Designing an antibody Fv against ClpS

The target is the ATP-dependent Clp protease adapter protein ClpS from Alphaproteobacteria.

Target sequence: MVNLDEYFPMYFNEKITMSEDENIDVSLATKATPKTKKPKMYKVILLNDDYTPMEFVVHILERYFGTTGSQAYELMMLVHQKGLAVVGVFSHDIAETKVMQVTELAQKHQHPLQCTMEKE

Starting Fv, numbered sequentially along each chain: VH: EVQLVESGGGLVQPKGSLKLSCATSGFTFSDYWMHWVRQAPGKDLEWVARILNKLNEYATYYAASVKDRITISRDDSQSMLYLEMNSLRSEDTAMYYCVREDLDQPHTSMDFWGQGTTLTVSS VL: EIQMTQTTSSLSASLGDRVTISCRASQDIRKFLNWYQQQPDGAVKLLIYYASRLHSGVPSRFSGSGSGTDYSLTITNLEQEDIATYFCQQDSDHPWTFGGGTKLEIK

The predicted pose of the binder on its target:
């Protein structure tokens, strides 16, 4: 259960873009150099719930998605406000590992926080 | 016991290059994020660079004052952190600290610091 | 870039005293504020993270407080080993920045 006092909508990957830019139309992630052969990329998504503490969500974002404190807070607020947010874009194996680690940590702390992935 | 040991400092000429090393032990280096922080004689601490782990694609971040001249890198198989510096200037004269970022606590910080290695740029 | 200001550059106190060191950020940093102790030989230790959380192994006579732009470090029952320079640092946004330090001397 989280209460909001301030809100800053911001996408993590655009500012530091995992070391890059990219243009698949929308969010940019990127190691793909030639347009004809780029790796398939996956969005990692956090879902809002009424029970996971805000501090835990900020911790998850800092630890597993490499945000600054301010970026983590802004993403957490976006998840709360919009019901979900894309928290990063990665190759398949990296995305799958992050989803698994976030889910395992949430379960260990008995939080219902859900993390999913989908093809970008 | 966590240990961070810097080496490779010394006296260099302006416009020269140098590579600092940090040997680490006592923790699973490949899981942690790492920093370089410097302090010029009699001056404030200045954050220089940060490198994340493999899960975060080894993302790197640099202070504006050093961007394009400095490269942070790591070798997870040898548990080593590096700072390669090119086009050295007199303002790069400082003690350079290898620093670990704590990932085990919420809202983490730079929790272990090496003893530092001194770089002096003559001029 | 977030500027961190420690207006007191040096401070003298007696053993057993209570001292408070102030730090101000140029914008709201939402408690993403850390305190470090730098010994005279150059060794640096983390004392406090997230404004008020005591790092493992740090004596409880150290405490931190603050929010928004204004933060402080309090040391009670000063001991000889507390002779050091104390730095605040924000990790709210890149680049991470430090205050100018407050040198503590025991009279």
């Amino acid at each position: 259960m989280v209460n909001l006092d301030e809100y800053f909508p911001m996408y993590f990957n655009e500012k530091i873009t995992m070391s890059e830019d990219e243009n698949i139309d929308v969010s940019l992630a990127t190691k793909a150099t030639p347009k004809t052969k780029k790796p398939k990329m996956y969005k990692v998504i956090l879902l809002n719930d009424d029970y996971t503490p805000m501090e835990f969500v900020v911790h998850i974002l800092e630890r597993y998605f490499g945000t600054t404190g301010s970026q983590a807070y802004e993403l957490m607020m976006l998840v709360h406000q919009k019901g979900l947010a894309v928290v990063g874009v990665f190759s398949h194996d990296i995305a799958e590992t992050k989803v698994m680690q976030v889910t395992e940590l949430a379960q260990k702390h008995q939080h219902p926080l859900q993390c999913t992935m989908e093809k970008e | 016991e966590v240990q961070l040991v810097e080496s490779g400092g010394g006296l260099v000429q302006p416009k020269g290059s140098l590579k600092l090393s940090c040997a680490t032990s006592g923790f699973t280096f490949s899981d942690y994020w790492m920093h370089w922080v410097r302090q010029a004689p009699g001056k404030d601490l200045e954050w220089v660079a940060r490198i994340l782990n493999k899960l975060n694609e080894y993302a790197t971040y640099y202070a504006a004052s050093v961007k394009d001249r400095i490269t942070i890198s790591r070798d997870d198989s040898q548990s080593m952190l590096y700072l390669e510096m090119n086009s050295l200037r007199s303002e790069d004269t400082a003690m350079y600290y290898c620093v670990r970022e704590d990932l085990d606590q919420p809202h983490t910080s730079m929790d272990f610091w090496g003893q530092g290695t001194t770089l002096t740029v003559s001029s | 870039e977030i500027q961190m200001t420690q207006t007191t550059s040096s401070l003298s106190a007696s053993l057993g005293d209570r001292v408070t060191i102030s730090c101000r950020a140029s914008q709201d940093i939402r408690k993403f504020l850390n305190w470090y102790q730098q010994q005279p030989d150059g060794a640096v230790k983390l004392l406090i993270y997230y404004a008020s959380r005591l790092h493992s192994g740090v004596p409880s006579r150290f405490s931190g407080s603050g929010s928004g732009t204004d933060y402080s470090l309090t040391i009670t029952n000063l001991e000889q080993e507390d002779i050091a320079t104390y730095f605040c640092q924000q990790d709210s946004d890149h680049p991470w920045t430090f205050g100018g330090g407050t040198k503590l001397e025991i009279k």

All structures and binding effects here are computed, and only experiments could confirm them.

The first round is heavy L55->W/heavy E57->N, in CDR-H2. L55 lies against target T97 and K98, its backbone hydrogen-bonded to K98, while E57 rests on target I94. The pair comes out behind in the prediction, so the starting design remains the template for further swaps. W55 keeps the backbone bond but leans on I94 and T97, and N57 only grazes I94. The bulky indole may displace the loop, though either swap could be responsible.

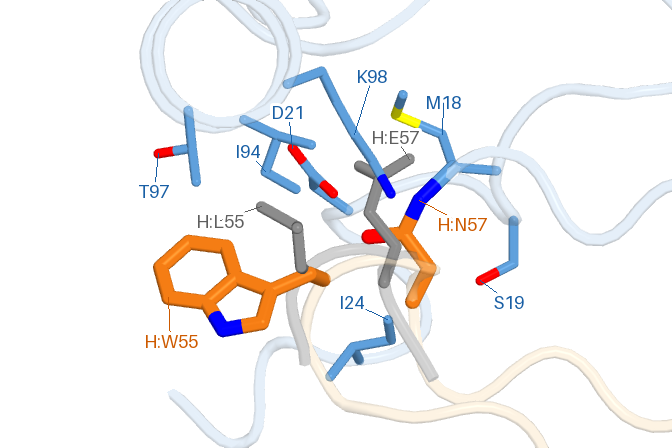
Heavy L55->W/heavy E57->N near target I94, T97 and K98, with old side chains gray, new ones orange and target residues blue. The close-ups each come from a single predicted structure, whose polar contacts are dashed; the text follows the consensus of the predictions, so the two can differ.

Light S92->N alters a CDR-L3 residue whose backbone bonds to target T68 and S70. The prediction is essentially unchanged, and serine stays. N92 adds bonds to the backbone of target G69 and S70, but these may only repay the cost of removing water from its amide.

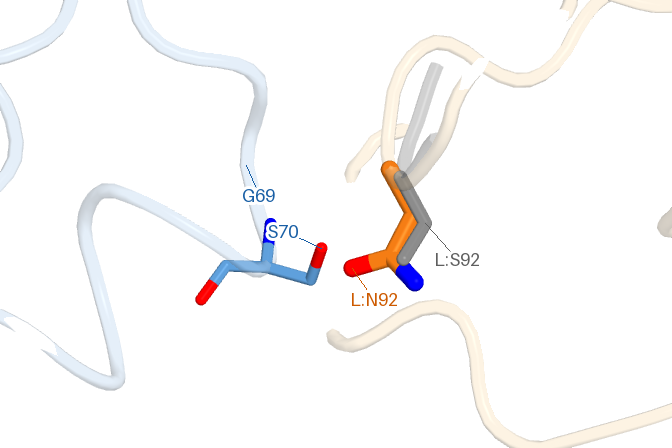
Light S92->N beside target G69 and S70.

In heavy L55->N/light F32->Y, the leucine is again the one against target T97 and K98, and the CDR-L1 phenylalanine covers target G69. This design is more likely to bind, by the model, and becomes the template. N55 retains the backbone bond to K98 and bonds to target Q101, while Y32 still covers G69 and bonds to target E62. As the Fv repositions, heavy R50 and E57 gain bonds to target G66 and S91, respectively, and light R53 loses its salt bridge to target E55. Both swaps supply polar partners, which plausibly helps, but their shares cannot be separated.

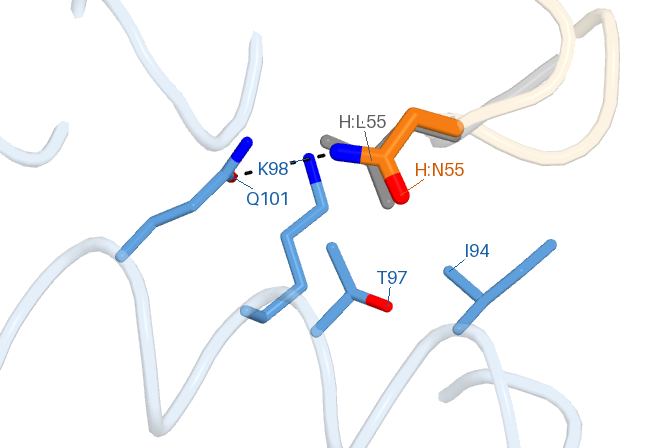
Heavy L55->N near target T97, K98 and Q101, with the old binder overlaid on the new pose.

Light Y32->F/light Y50->F removes the hydroxyls from Y32, bonded to target E62, and Y50, which just brushes target E55. The model finds binding less likely, and both tyrosines stay. F32 touches only G69, F50 makes no lasting contact, and heavy E57 lets go of target S91. The missing E62 bond is a reasonable suspect, although it is not tested alone.

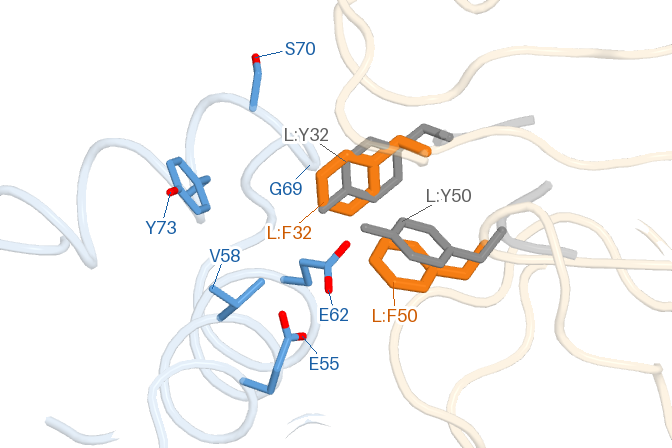
Light Y32->F/light Y50->F near target E55, E62 and G69.

Light Y32->T/light D93->Y replaces that same partner of E62 along with an aspartate bonded to target S70. The result is level with the template in the prediction, and neither swap is kept. T32 contacts only G69, while Y93 spreads across target S70, Q71 and E74 and bonds to E74. These gains may offset the loss at E62; in any case, Y32 is not indispensable.

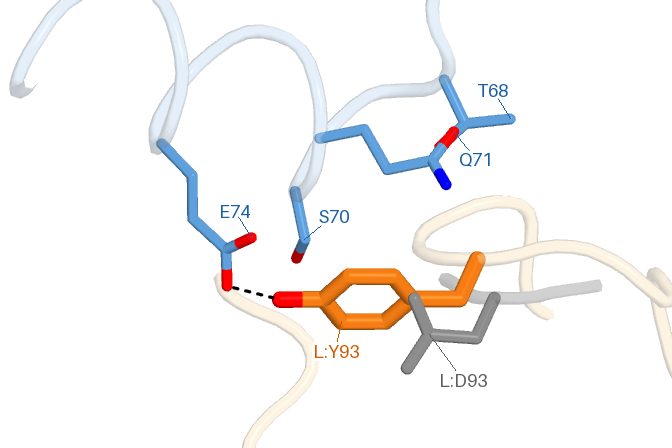
Light D93->Y beside target S70, Q71 and E74.

Heavy N56->S shortens a CDR-H2 side chain that hydrogen-bonds to target K98. The variant falls far behind in the prediction and is dropped. S56 scarcely reaches the lysine, and neighboring heavy E57 loses its bonds to target S91. Serine is polar too, but it appears too short to anchor the loop here.

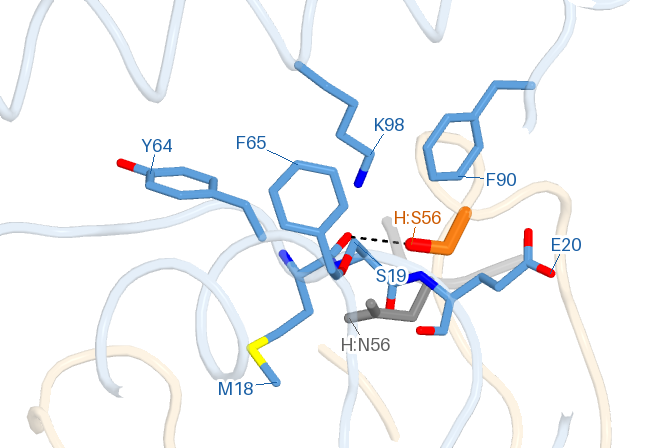
Heavy N56->S near target Y64, F65 and K98.

Heavy N56->F puts an aromatic ring in place of the same link to K98. By the model it is less likely to bind, so asparagine is retained. F56 nestles against target Y64, F65, G66 and K98 but cannot hydrogen-bond through its ring, and the bonds from heavy R50 to G66 and heavy N55 to Q101 disappear. Taken with serine's larger setback, this suggests that the site needs both reach and polarity.

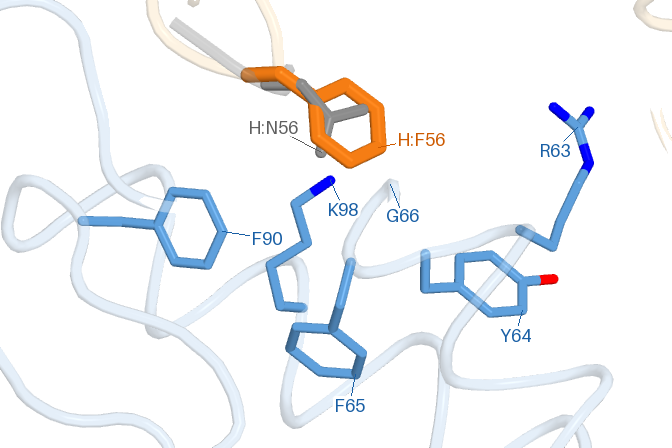
Heavy N56->F among target Y64, F65, G66 and K98.

Heavy Q105->G removes a CDR-H3 side chain that has no persistent contact with the target. The swap comes out ahead in the prediction and enters the template. G105 makes only glancing contact with target H59, too little to explain the gain. The Fv sits differently, so glycine's backbone freedom may let the loop settle more comfortably.

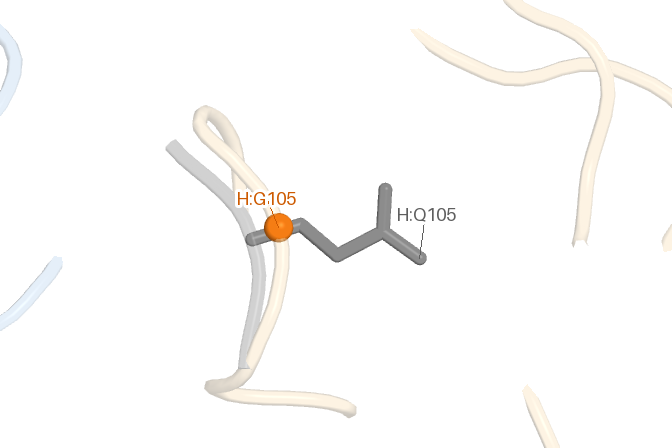
Heavy Q105->G, with the old binder overlaid on the new pose and no target residue near enough to draw.

Heavy W33->Y changes a CDR-H1 ring that rests against target E62, R63 and G66. Binding becomes more likely, by the model, and tyrosine is carried forward. Y33 stays against G66 and hydrogen-bonds to the backbone of R63 and G66. In the adjusted pose, heavy N56 reaches target Y64 and F65 and heavy D104 forms a salt bridge with R63, although heavy N55 releases Q101. A slimmer ring tipped with a hydroxyl probably suits the exposed backbone where this target helix ends.

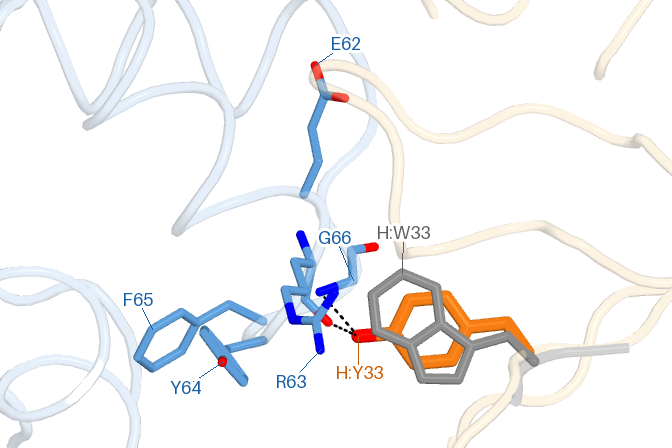
Heavy W33->Y beside target E62, R63 and G66, with the old binder overlaid on the new pose.

Heavy P106->I replaces a proline that touches target F8 and bonds through its backbone to target H59. The prediction hardly moves, and proline stays. I106 loses the F8 contact but preserves the H59 bond, suggesting that the main chain matters more here than the ring.

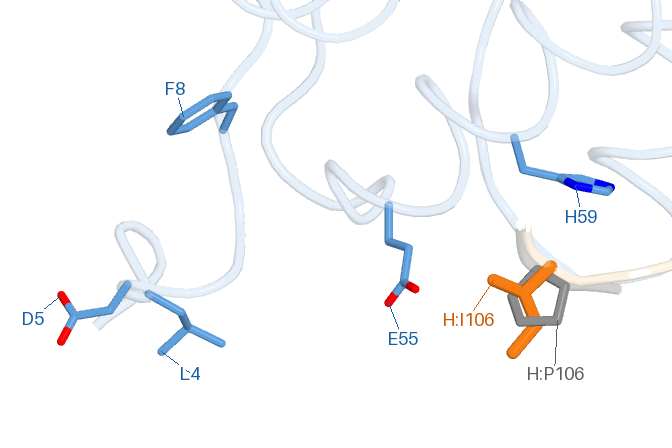
Heavy P106->I near target F8 and H59.

Heavy L52->A trims a CDR-H2 leucine lying against target G66. This design comes out far behind in the prediction and is discarded. The model cannot place it reliably, so its contacts are unknown. Glycine offers no side chain, and leucine may provide the bulk needed to meet it closely or to brace the binder's loop.

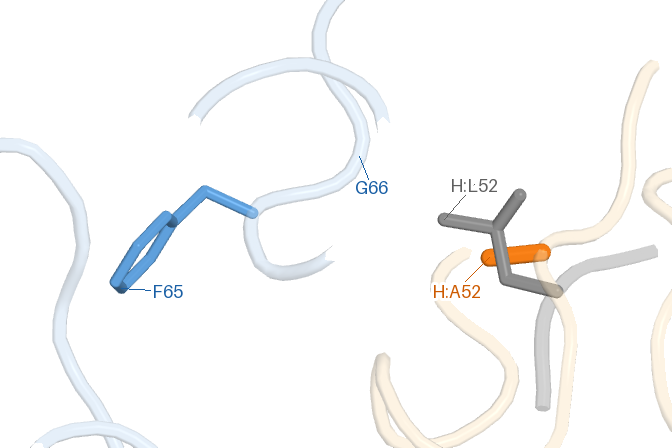
Heavy L52->A near target F65 and G66.

Light R53->M/light D93->S changes an arginine now free of the target and the aspartate bonded to target S70. The pair is about as likely to bind as the template, by the model, and is not adopted. M53 also stays clear, while S93 preserves the S70 bond, which apparently needs no negative charge.

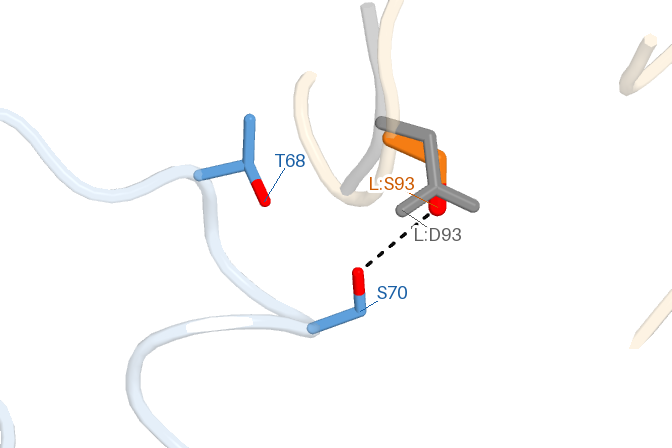
Light D93->S near target T68 and S70.

Heavy D104->G removes the salt bridge to target R63. The prediction shows no real difference, and aspartate remains. G104 only skims target H59, and heavy L103 loses its backbone bond to R63. These links may be worth little in competition with water, or glycine's flexibility may compensate for them.

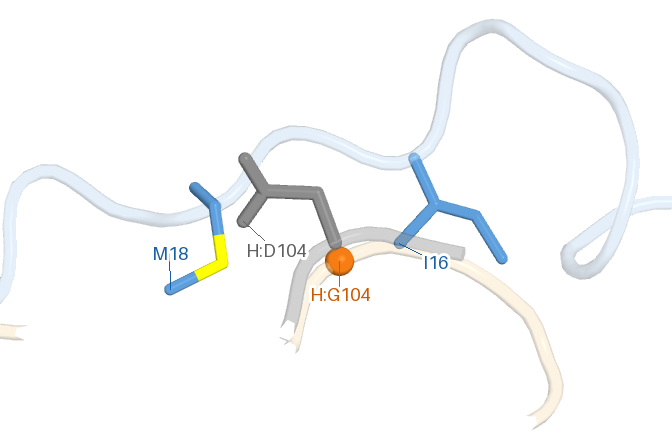
Heavy D104->G near target I16 and M18, with the old binder overlaid on the new pose.

Heavy T28->V alters a CDR-H1 residue that holds no stable target contact. The two designs tie in the prediction, leaving the template as it is. Valine likewise makes no contact, so a swap of similar size probably has little to affect.

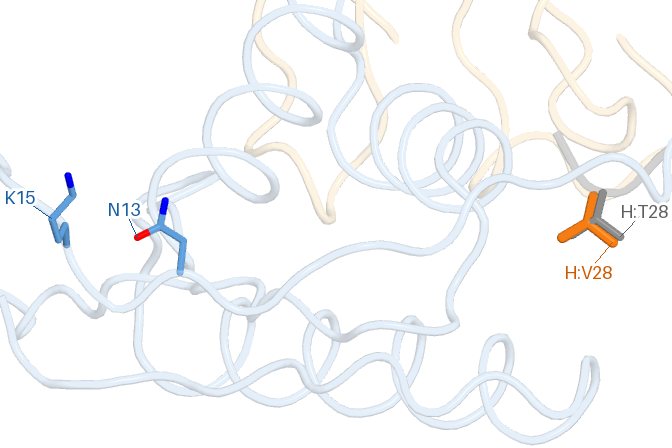
Heavy T28->V near target N13 and K15.

Heavy L103->W/light W96->S changes a leucine whose backbone bonds to target R63 and a CDR-L3 tryptophan resting on target T68. The combination is less likely to bind, by the model, and is set aside. W103 lies against R63 without the backbone bond, heavy D104 loses its salt bridge, and S96 falls out of contact. Since the same R63 links vanished harmlessly with heavy G104, the uncovered T68 or the added bulk at heavy 103 seems the likelier cause.

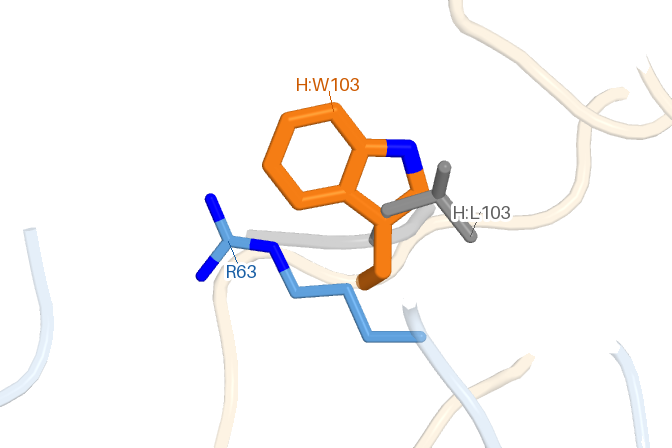
Heavy L103->W beside target R63, with the old binder overlaid on the new pose.

The best design overall carries heavy W33->Y/heavy L55->N/heavy Q105->G/light F32->Y. It comes out far ahead of the starting Fv in the prediction, with a confidently modelled interface.

Final sequence: VH: EVQLVESGGGLVQPKGSLKLSCATSGFTFSDYYMHWVRQAPGKDLEWVARILNKNNEYATYYAASVKDRITISRDDSQSMLYLEMNSLRSEDTAMYYCVREDLDGPHTSMDFWGQGTTLTVSS VL: EIQMTQTTSSLSASLGDRVTISCRASQDIRKYLNWYQQQPDGAVKLLIYYASRLHSGVPSRFSGSGSGTDYSLTITNLEQEDIATYFCQQDSDHPWTFGGGTKLEIK

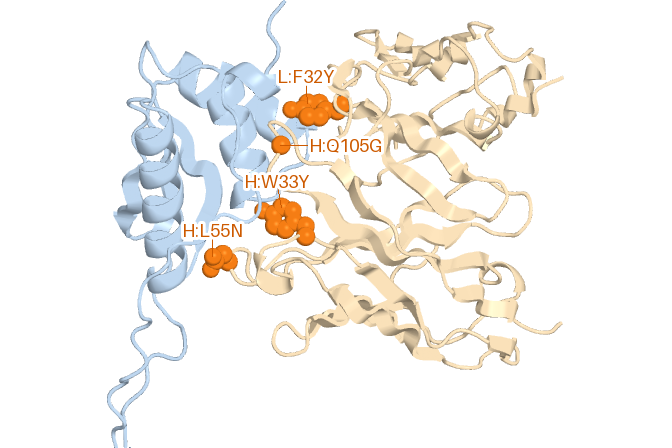
The final complex, with the target pale blue, the binder pale orange and side chains that differ from the start as orange spheres.

The predictions favor a binder that closely follows the target from E62 to S70, with many bonds to its backbone, while also holding K98. Around target G66, they favor tyrosine at heavy 33 and leucine's bulk at heavy 52, beside a bond from heavy R50. At heavy 56, asparagine offers the reach and polarity to engage K98. Glycine is preferred at heavy 105, where CDR-H3 passes target H59. On the light chain, backbone bonds from D91 and S92 hold target T68 to S70. Tyrosine at light 32, tryptophan at light 96 and asparagine at heavy 55 are sensible to keep, though their support comes from paired swaps.

The changes to avoid, by the model, are shrinking heavy 52 and making heavy 56 either short or aromatic. Tryptophan at heavy 55 or 103 also appears only in pairs that come out behind. Extra contacts at light 92, the salt bridge from heavy 104 and proline's ring at heavy 106 make little predicted difference.